Designing a nanobody against a bacterial nucleoside 2-deoxyribosyltransferase

How does a binder cover a surface where hydrocarbon and charge lie side by side? Nonpolar side chains gain from burial, but charged groups and backbone carbonyls need partners to replace the water they lose. Our site, on a bacterial nucleoside 2-deoxyribosyltransferase, mixes all three, and our binder is a nanobody. Structures and binding outcomes here are all computed by a model, not measured.

Target sequence: MIKVFLGGTCNESTWRDILVNLLEIDYFNPVVDDWTKECMEEEIKQRNSCDYVLYVLTPLMTGTYAIAEAVDDSNKRPEKTLFCYLEKDMNEKGKFPVFSKGQLRSLGQVRSMIKQNGAKTFETLAQIADYLNKVS

Starting nanobody: QVKLQESGGGLVQPGGSLRLSCASSVPRERFNLMGWYRQAPGKQRELVAGIVIYGIIVYADSVKGRFTISRDDAKNTVFLQMNSLTTEDTAVYYCNARRRVGGEIDRYWGQGTQVTVSS

Numbering is sequential along each chain and follows no antibody scheme. The target offers a helical stretch bearing T14, D17, I18, V20, N21 and L22, followed by L23, E24 and Y27. Its M90 and a helix bearing A126, Q127 and K134 complete the site. The nanobody approaches with its three variable loops, CDR1 to CDR3, and some framework. Each trial mutates the baseline, the best design so far.

Trial 1. Honestly, the I56M+Y59F+R107K mutant looks like a step backward in predicted binding. In CDR2, M56 keeps the isoleucine's contact with target I18 and also reaches M90, while position 59 only grazes target A126 with either ring. In CDR3, K107 preserves the salt bridge to target E24. Elsewhere, however, binder R98 loses its hydrogen bonds to the backbone of N21 and L23, and binder E46 its salt bridge to K134. These losses may outweigh the added packing. The starting design remains the baseline.

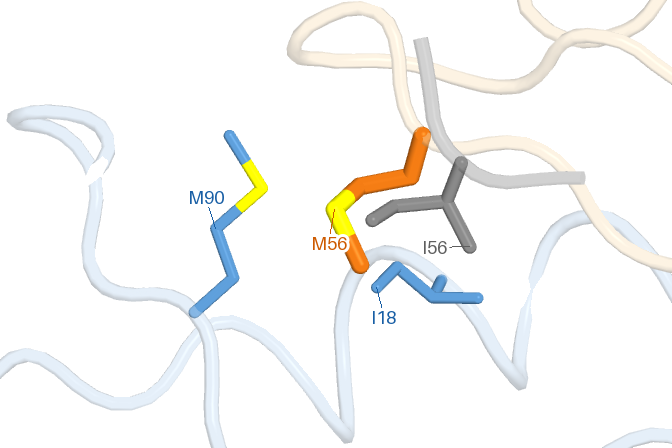
I56M beside target I18 and M90, with the old side chain gray, the new one orange and the target's residues blue. The close-ups each come from a single predicted structure, whose polar contacts are dashed; the text counts only contacts that most of the models share.

Trial 2. Once L33Q+R100T is in place, the binder is predicted to hold the target far more loosely. Originally, L33 in CDR1 brushes target N21 and L22, and R100 in CDR3 brushes V20, N21 and Y27. The variant has no reliable placement, so its contacts cannot be read. Such light contacts hardly explain the drop, though a polar amide may suit L22 poorly and threonine lacks arginine's reach.

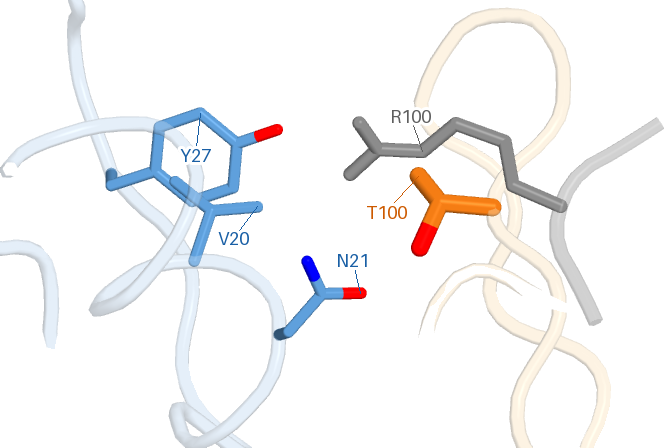
R100T with target V20, N21 and Y27.

Trial 3. The binder with R98Y+R107T should bind much less avidly than the baseline, by the model's estimate. Both CDR3 arginines form salt bridges with target E24, and R98 also donates hydrogen bonds to the backbone of N21 and L23. Neither replacement is charged, and the model cannot settle on a complex. Removing both partners of E24 together is a plausible cause.

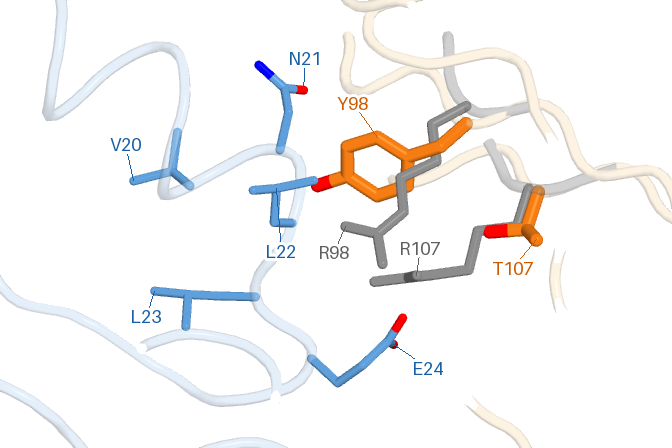
R98Y+R107T laid onto the earlier design's pose, with target V20 through E24.

Trial 4. Within the binder, the N32Q+L33N+R98V change sharply decreases predicted affinity. N32 in CDR1 rests against target N21, with L33 close to N21 and L22. Glutamine lengthens the first side chain and asparagine makes the second polar, while valine can reproduce neither the salt bridge nor the side-chain hydrogen bonds of R98. No dependable arrangement emerges, and we cannot divide the blame.

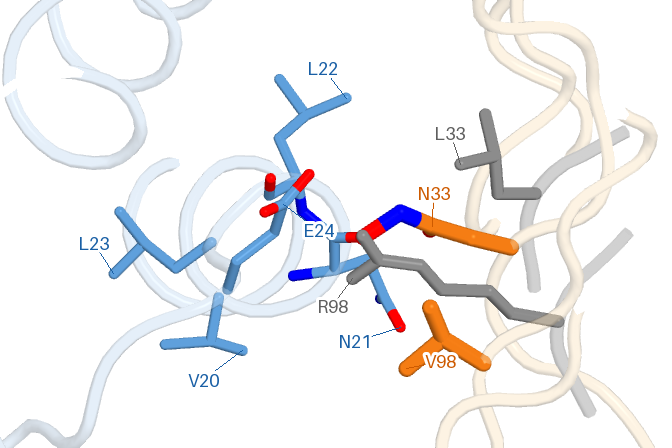
R98V and L33N with target V20 through E24.

Trial 5. The predicted affinity conferred by Y54Q+R100F+R107K trails that of the baseline by a wide margin. Y54 in CDR2 does two jobs, lying against target T14 and M90 and hydrogen bonding to D17. Glutamine can hydrogen bond but has no broad ring to pack with. F100 also removes a positive charge, whereas K107 retains one. With the variant's placement uncertain, losing the tyrosine is only one candidate explanation.

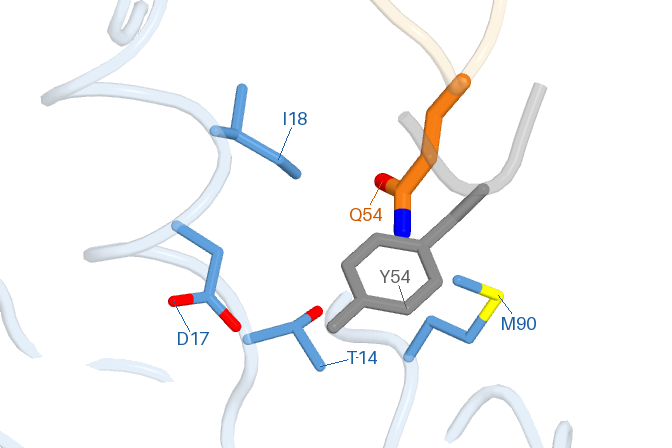
Y54Q with target T14, D17, I18 and M90.

Trial 6. After N32E+Y54V, the binder likely binds far more loosely in the model, which finds no convincing way to dock it. Valine lacks both the reach and the hydroxyl that Y54 uses around target T14, D17 and M90. E32 replaces a neutral neighbor of target N21 with an acid, on a surface that already carries D17 and E24. Either change could be costly.

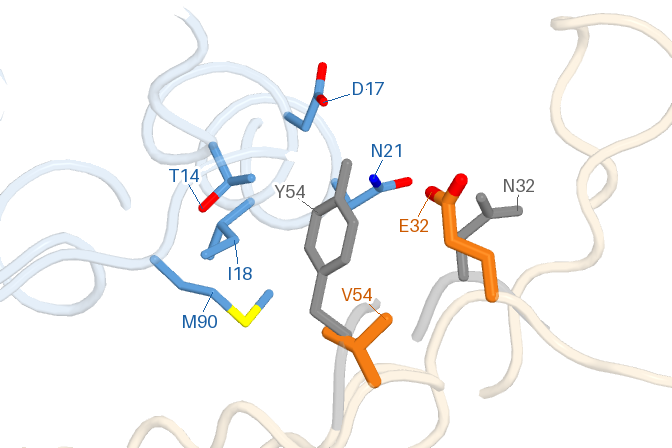
Y54V and N32E laid onto the earlier design's pose, with target T14, D17, I18, N21 and M90.

Trial 7. Honestly, the Y54T+R98Q mutant looks like a long step backward in computed binding. Threonine retains a hydroxyl, but probably too near the binder's backbone to reach target D17 as tyrosine does. Glutamine can donate hydrogen bonds but cannot replace the salt bridge from R98 to target E24. The bound geometry is again unresolved, which suggests that polarity alone is not enough at one or both positions.

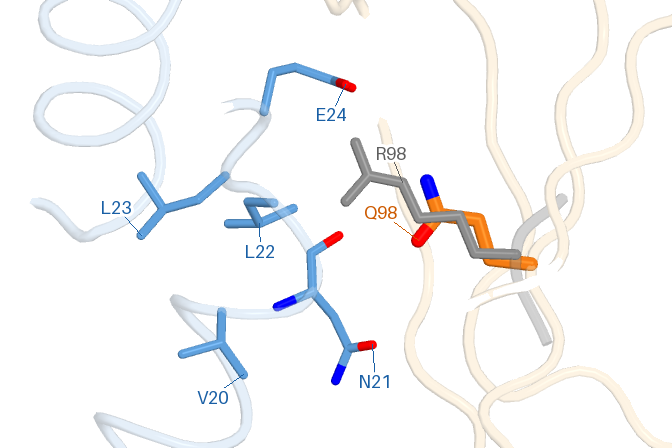
R98Q laid onto the earlier design's pose, with target V20 through E24.

Trial 8. Once L33M+G103Q is in place, the binder is predicted to hold the target more tightly. Where leucine only skims target N21 and L22, the longer, flexible M33 packs against them. Position 103 in CDR3 has no persistent contact before or after. The interface also rearranges: binder Y37 and Q44 gain hydrogen bonds to the backbone of L22 and K134, respectively, and binder R45 takes over from R98 and R107 in pairing with E24. Binder I53 loses touch with target I18. Better filling at 33 is an attractive explanation, but Q103 could contribute by reshaping its loop. This variant becomes the baseline.

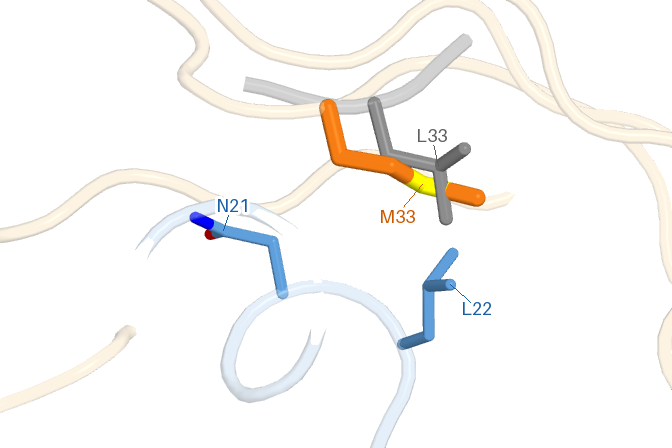
L33M with target N21 and L22.

Trial 9. The binder with V52I+R100E+R107Y should, as modelled, bind far less avidly than the baseline. V52 in CDR2 sits against target I18, where a larger side chain may crowd it. R100 lies lightly against target V20 and Y27, and R107 now hydrogen bonds to the backbone of L23. The mutations remove two positive charges and add a negative one near target E24. Repulsion is plausible, but there is no trustworthy pose to check.

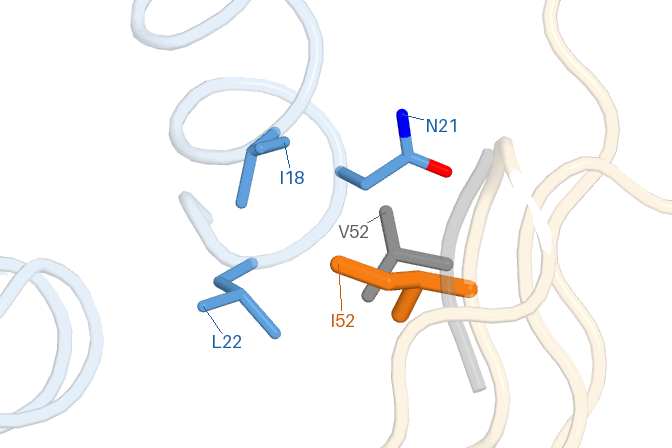
V52I with target I18, N21 and L22.

Trial 10. Within the binder, the I53F+V58Y+R107Q change greatly decreases computed affinity. In CDR2, I53 touches target D17 and V58 touches L22. Both compact side chains become aromatic rings, while glutamine replaces the arginine that bonds to the L23 backbone. The model cannot place the variant with confidence. We may suspect that the rings need more room than this helix leaves them.

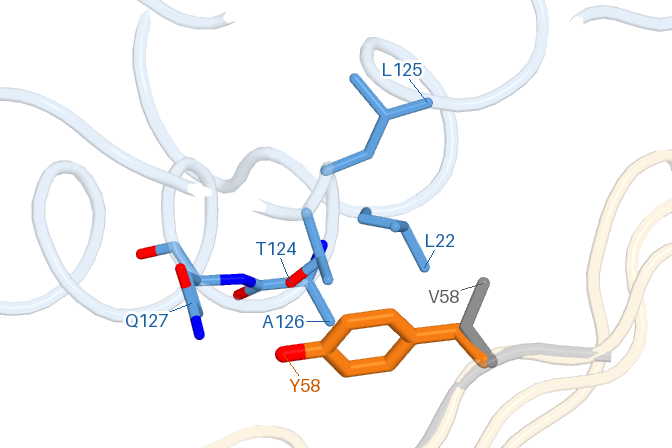
V58Y laid onto the earlier design's pose, with target L22 and T124 through Q127.

Trial 11. The predicted affinity conferred by I53V+I105L+R107M exceeds that of the baseline. The smaller V53 touches target I18 as well as D17. In CDR3, position 105 moves from target V20 and Y27 to E24, and M107 exchanges a hydrogen bond to the L23 backbone for packing on E24. Glutamate has a short hydrocarbon stem that nonpolar neighbors can cover.

Binder R98 now packs against E24 too and bonds to the L22 backbone, while Y54 adds packing on D17. In exchange, M33 leaves N21, and Y37 and Q44 lose their backbone hydrogen bonds. The loops may simply seat better, though no single mutation can claim the credit. All three are carried into the new baseline.

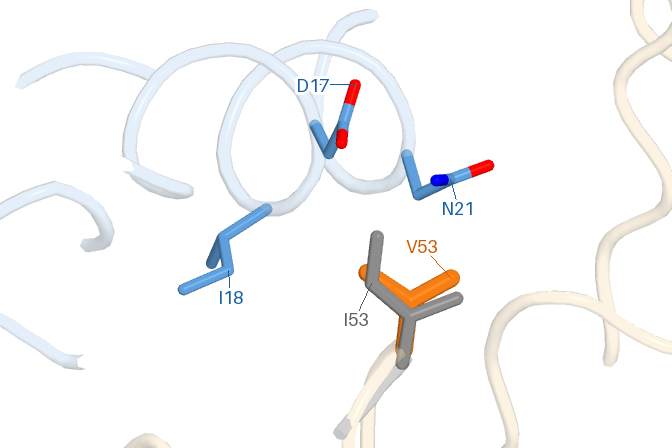
I53V with target D17, I18 and N21.

Trial 12. After V58F+L105M+M107H, the binder likely binds much more loosely, according to the model, and has no well-defined position. L105M and M107H alter side chains that cover target E24, the latter introducing a polar ring. F58 replaces the valine against target L22. Both aromatic replacements at 58 accompany large losses, which suggests limited space, although neither is tested alone.

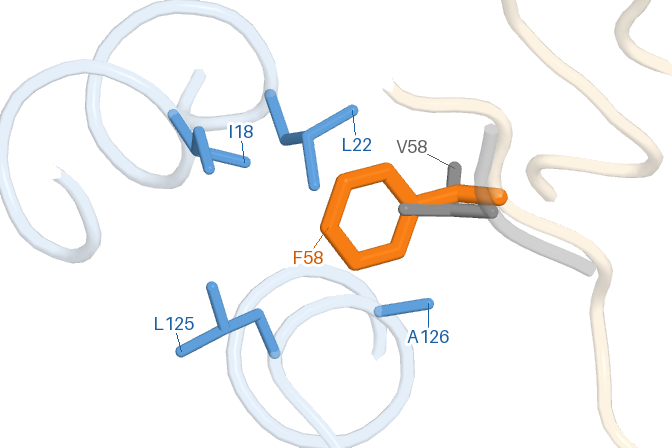
V58F with target I18, L22, L125 and A126.

Trial 13. Honestly, the I56T+V101R mutant looks like a wash in predicted binding. In the baseline, I56 reaches target I18 and M90, while the smaller threonine keeps only I18. Position 101 in CDR3 makes no lasting contact as valine or arginine. Contact between 56 and M90 thus seems dispensable, consistent with trial 1, where gaining it brings no net benefit. The baseline stands.

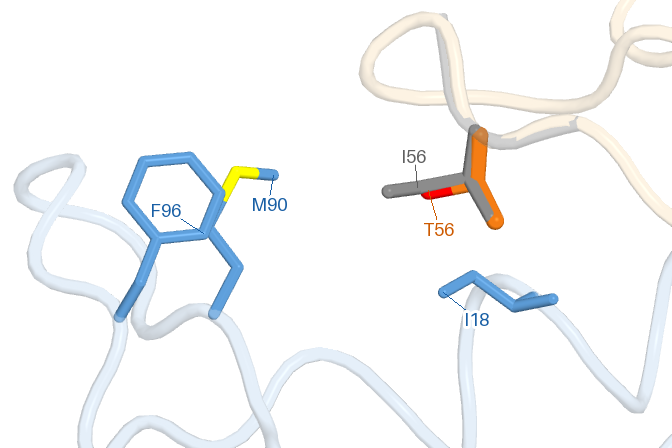
I56T with target I18, M90 and F96.

Trial 14. Once R30S+M34I+E104D is in place, the binder is expected to bind about as before. Neither 30 and 34 in CDR1 nor 104 in CDR3 holds a steady target contact, with old or new side chains. Binder R100 loses packing on target Y27, and L105 on E24, apparently at little cost. The mutations are not retained.

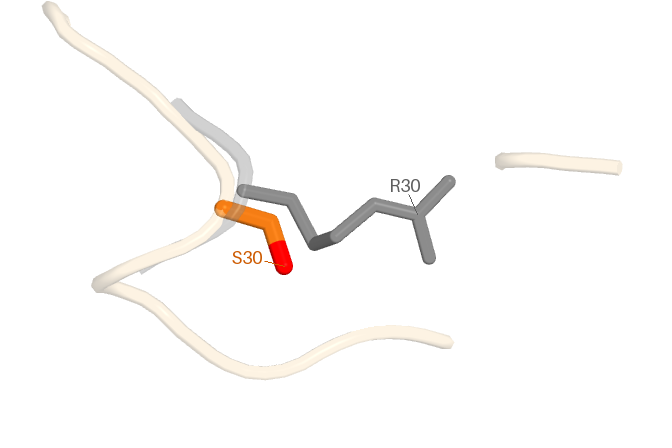
R30S, with no target residue close enough to be drawn.

Trial 15. The binder with R30S+I57L should bind about as avidly as the baseline, by prediction. Although 57 lies between two contacting CDR2 residues, neither isoleucine nor leucine there engages the target. Position 30 again stays clear, which probably explains why losing its charge matters little. We keep the baseline.

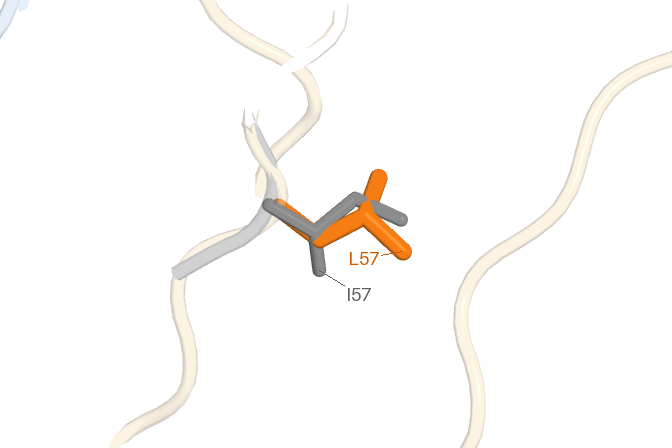
I57L, with no target residue near enough to show.

Trial 16. Within the binder, the R30S+M34I+I57L change leaves predicted affinity essentially unaltered. None of these positions contacts the target consistently, yet R100 again stops packing on target Y27, and L105 on E24. Since this variant differs from trial 15 only by M34I, that mutation seems to shift CDR3 indirectly. The baseline is unchanged.

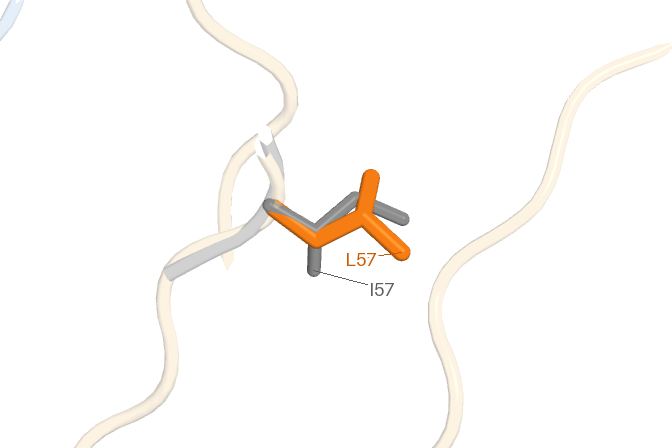
I57L in this variant, with no target residue within drawing range.

Trial 17. The predicted affinity conferred by R100K+G102R trails that of the baseline. By now R100 hydrogen bonds to the backbone of target V20 and L23 and packs against V20 and Y27. Lysine keeps the charge but only the bond to V20, perhaps because it lacks arginine's broad, flat array of donors. In the same loop, G102 makes a backbone hydrogen bond to target Y27 that R102 does not, possibly because it requires glycine's flexibility.

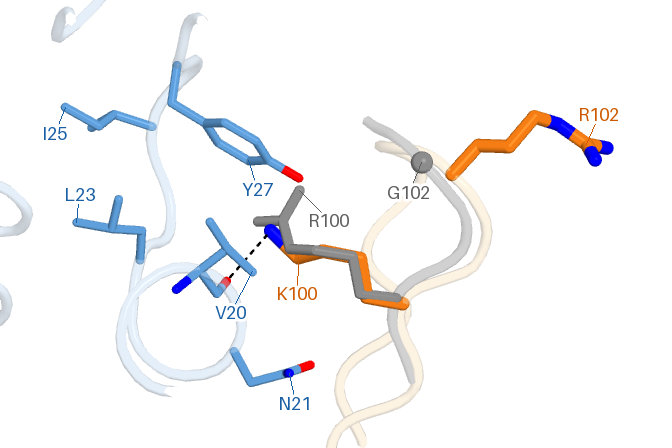
R100K and G102R with target V20, N21, L23, I25 and Y27.

Trial 18. After Y59R+R100V+G102N, the binder likely binds far more loosely in the model. Position 59 still only skirts target A126. V100 touches target N21 but gives up the arginine's backbone hydrogen bonds and packing on V20 and Y27, and N102 loses the glycine's bond to Y27. The drop is larger than in trial 17, as we might expect if hydrogen bonding from 100 matters, though the other mutations differ too.

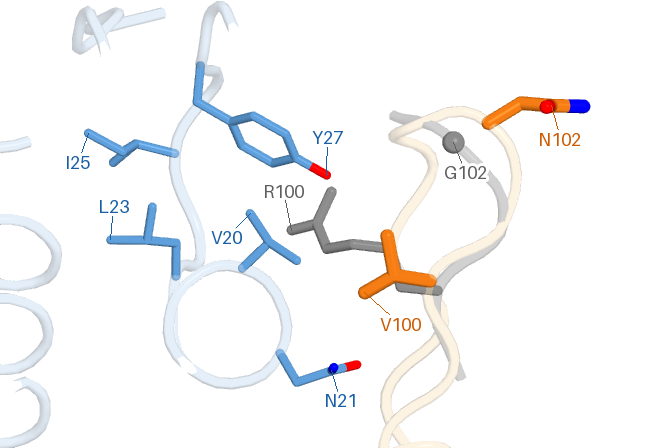
R100V and G102N with target V20, N21, L23, I25 and Y27.

The best design overall comes from trial 11 and carries L33M+I53V+G103Q+I105L+R107M. It is predicted to bind far better than the start, with a confidently modelled interface.

Final nanobody: QVKLQESGGGLVQPGGSLRLSCASSVPRERFNMMGWYRQAPGKQRELVAGIVVYGIIVYADSVKGRFTISRDDAKNTVFLQMNSLTTEDTAVYYCNARRRVGQELDMYWGQGTQVTVSS

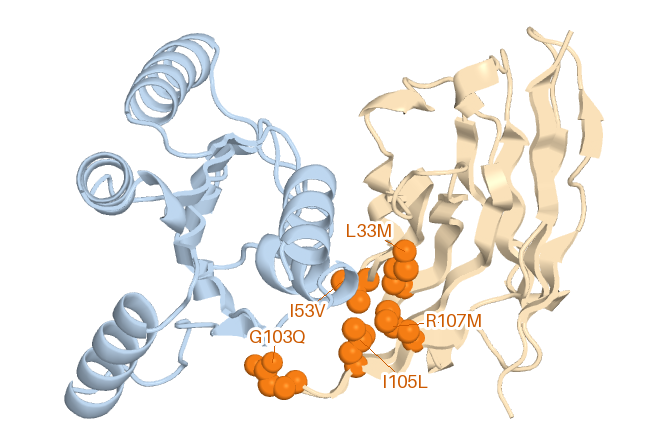
The whole final complex, with the target pale blue, the binder pale orange and the side chains that differ from the start as orange spheres.

What does this target want? Along its first helix, the predictions favor modest nonpolar binder side chains: methionine at 33 and valine at 58 against L22, and valines at 52 and 53 against I18. They favor tyrosine at 54, combining packing on T14 and M90 with a hydrogen bond to D17. Binder N32 rests on N21, while L47, D61 and Q44 meet target A126, Q127 and K134.

In CDR3, they favor arginines at 98 and 100 to bond to exposed target backbone, with R98 also pairing with E24 in the final model. Binder L105 and M107 cover that glutamate, and G102 and Q103 hydrogen bond to target Y27. Positions 30, 34, 57, 101 and 104 appear tolerant, and 56 accepts threonine.

The predictions argue against polar residues at 33, aromatic rings at 53 or 58, acids at 32 or 100, and replacing Y54, R98, R100 or G102. Because the mutations come in groups, each of these preferences remains an inference.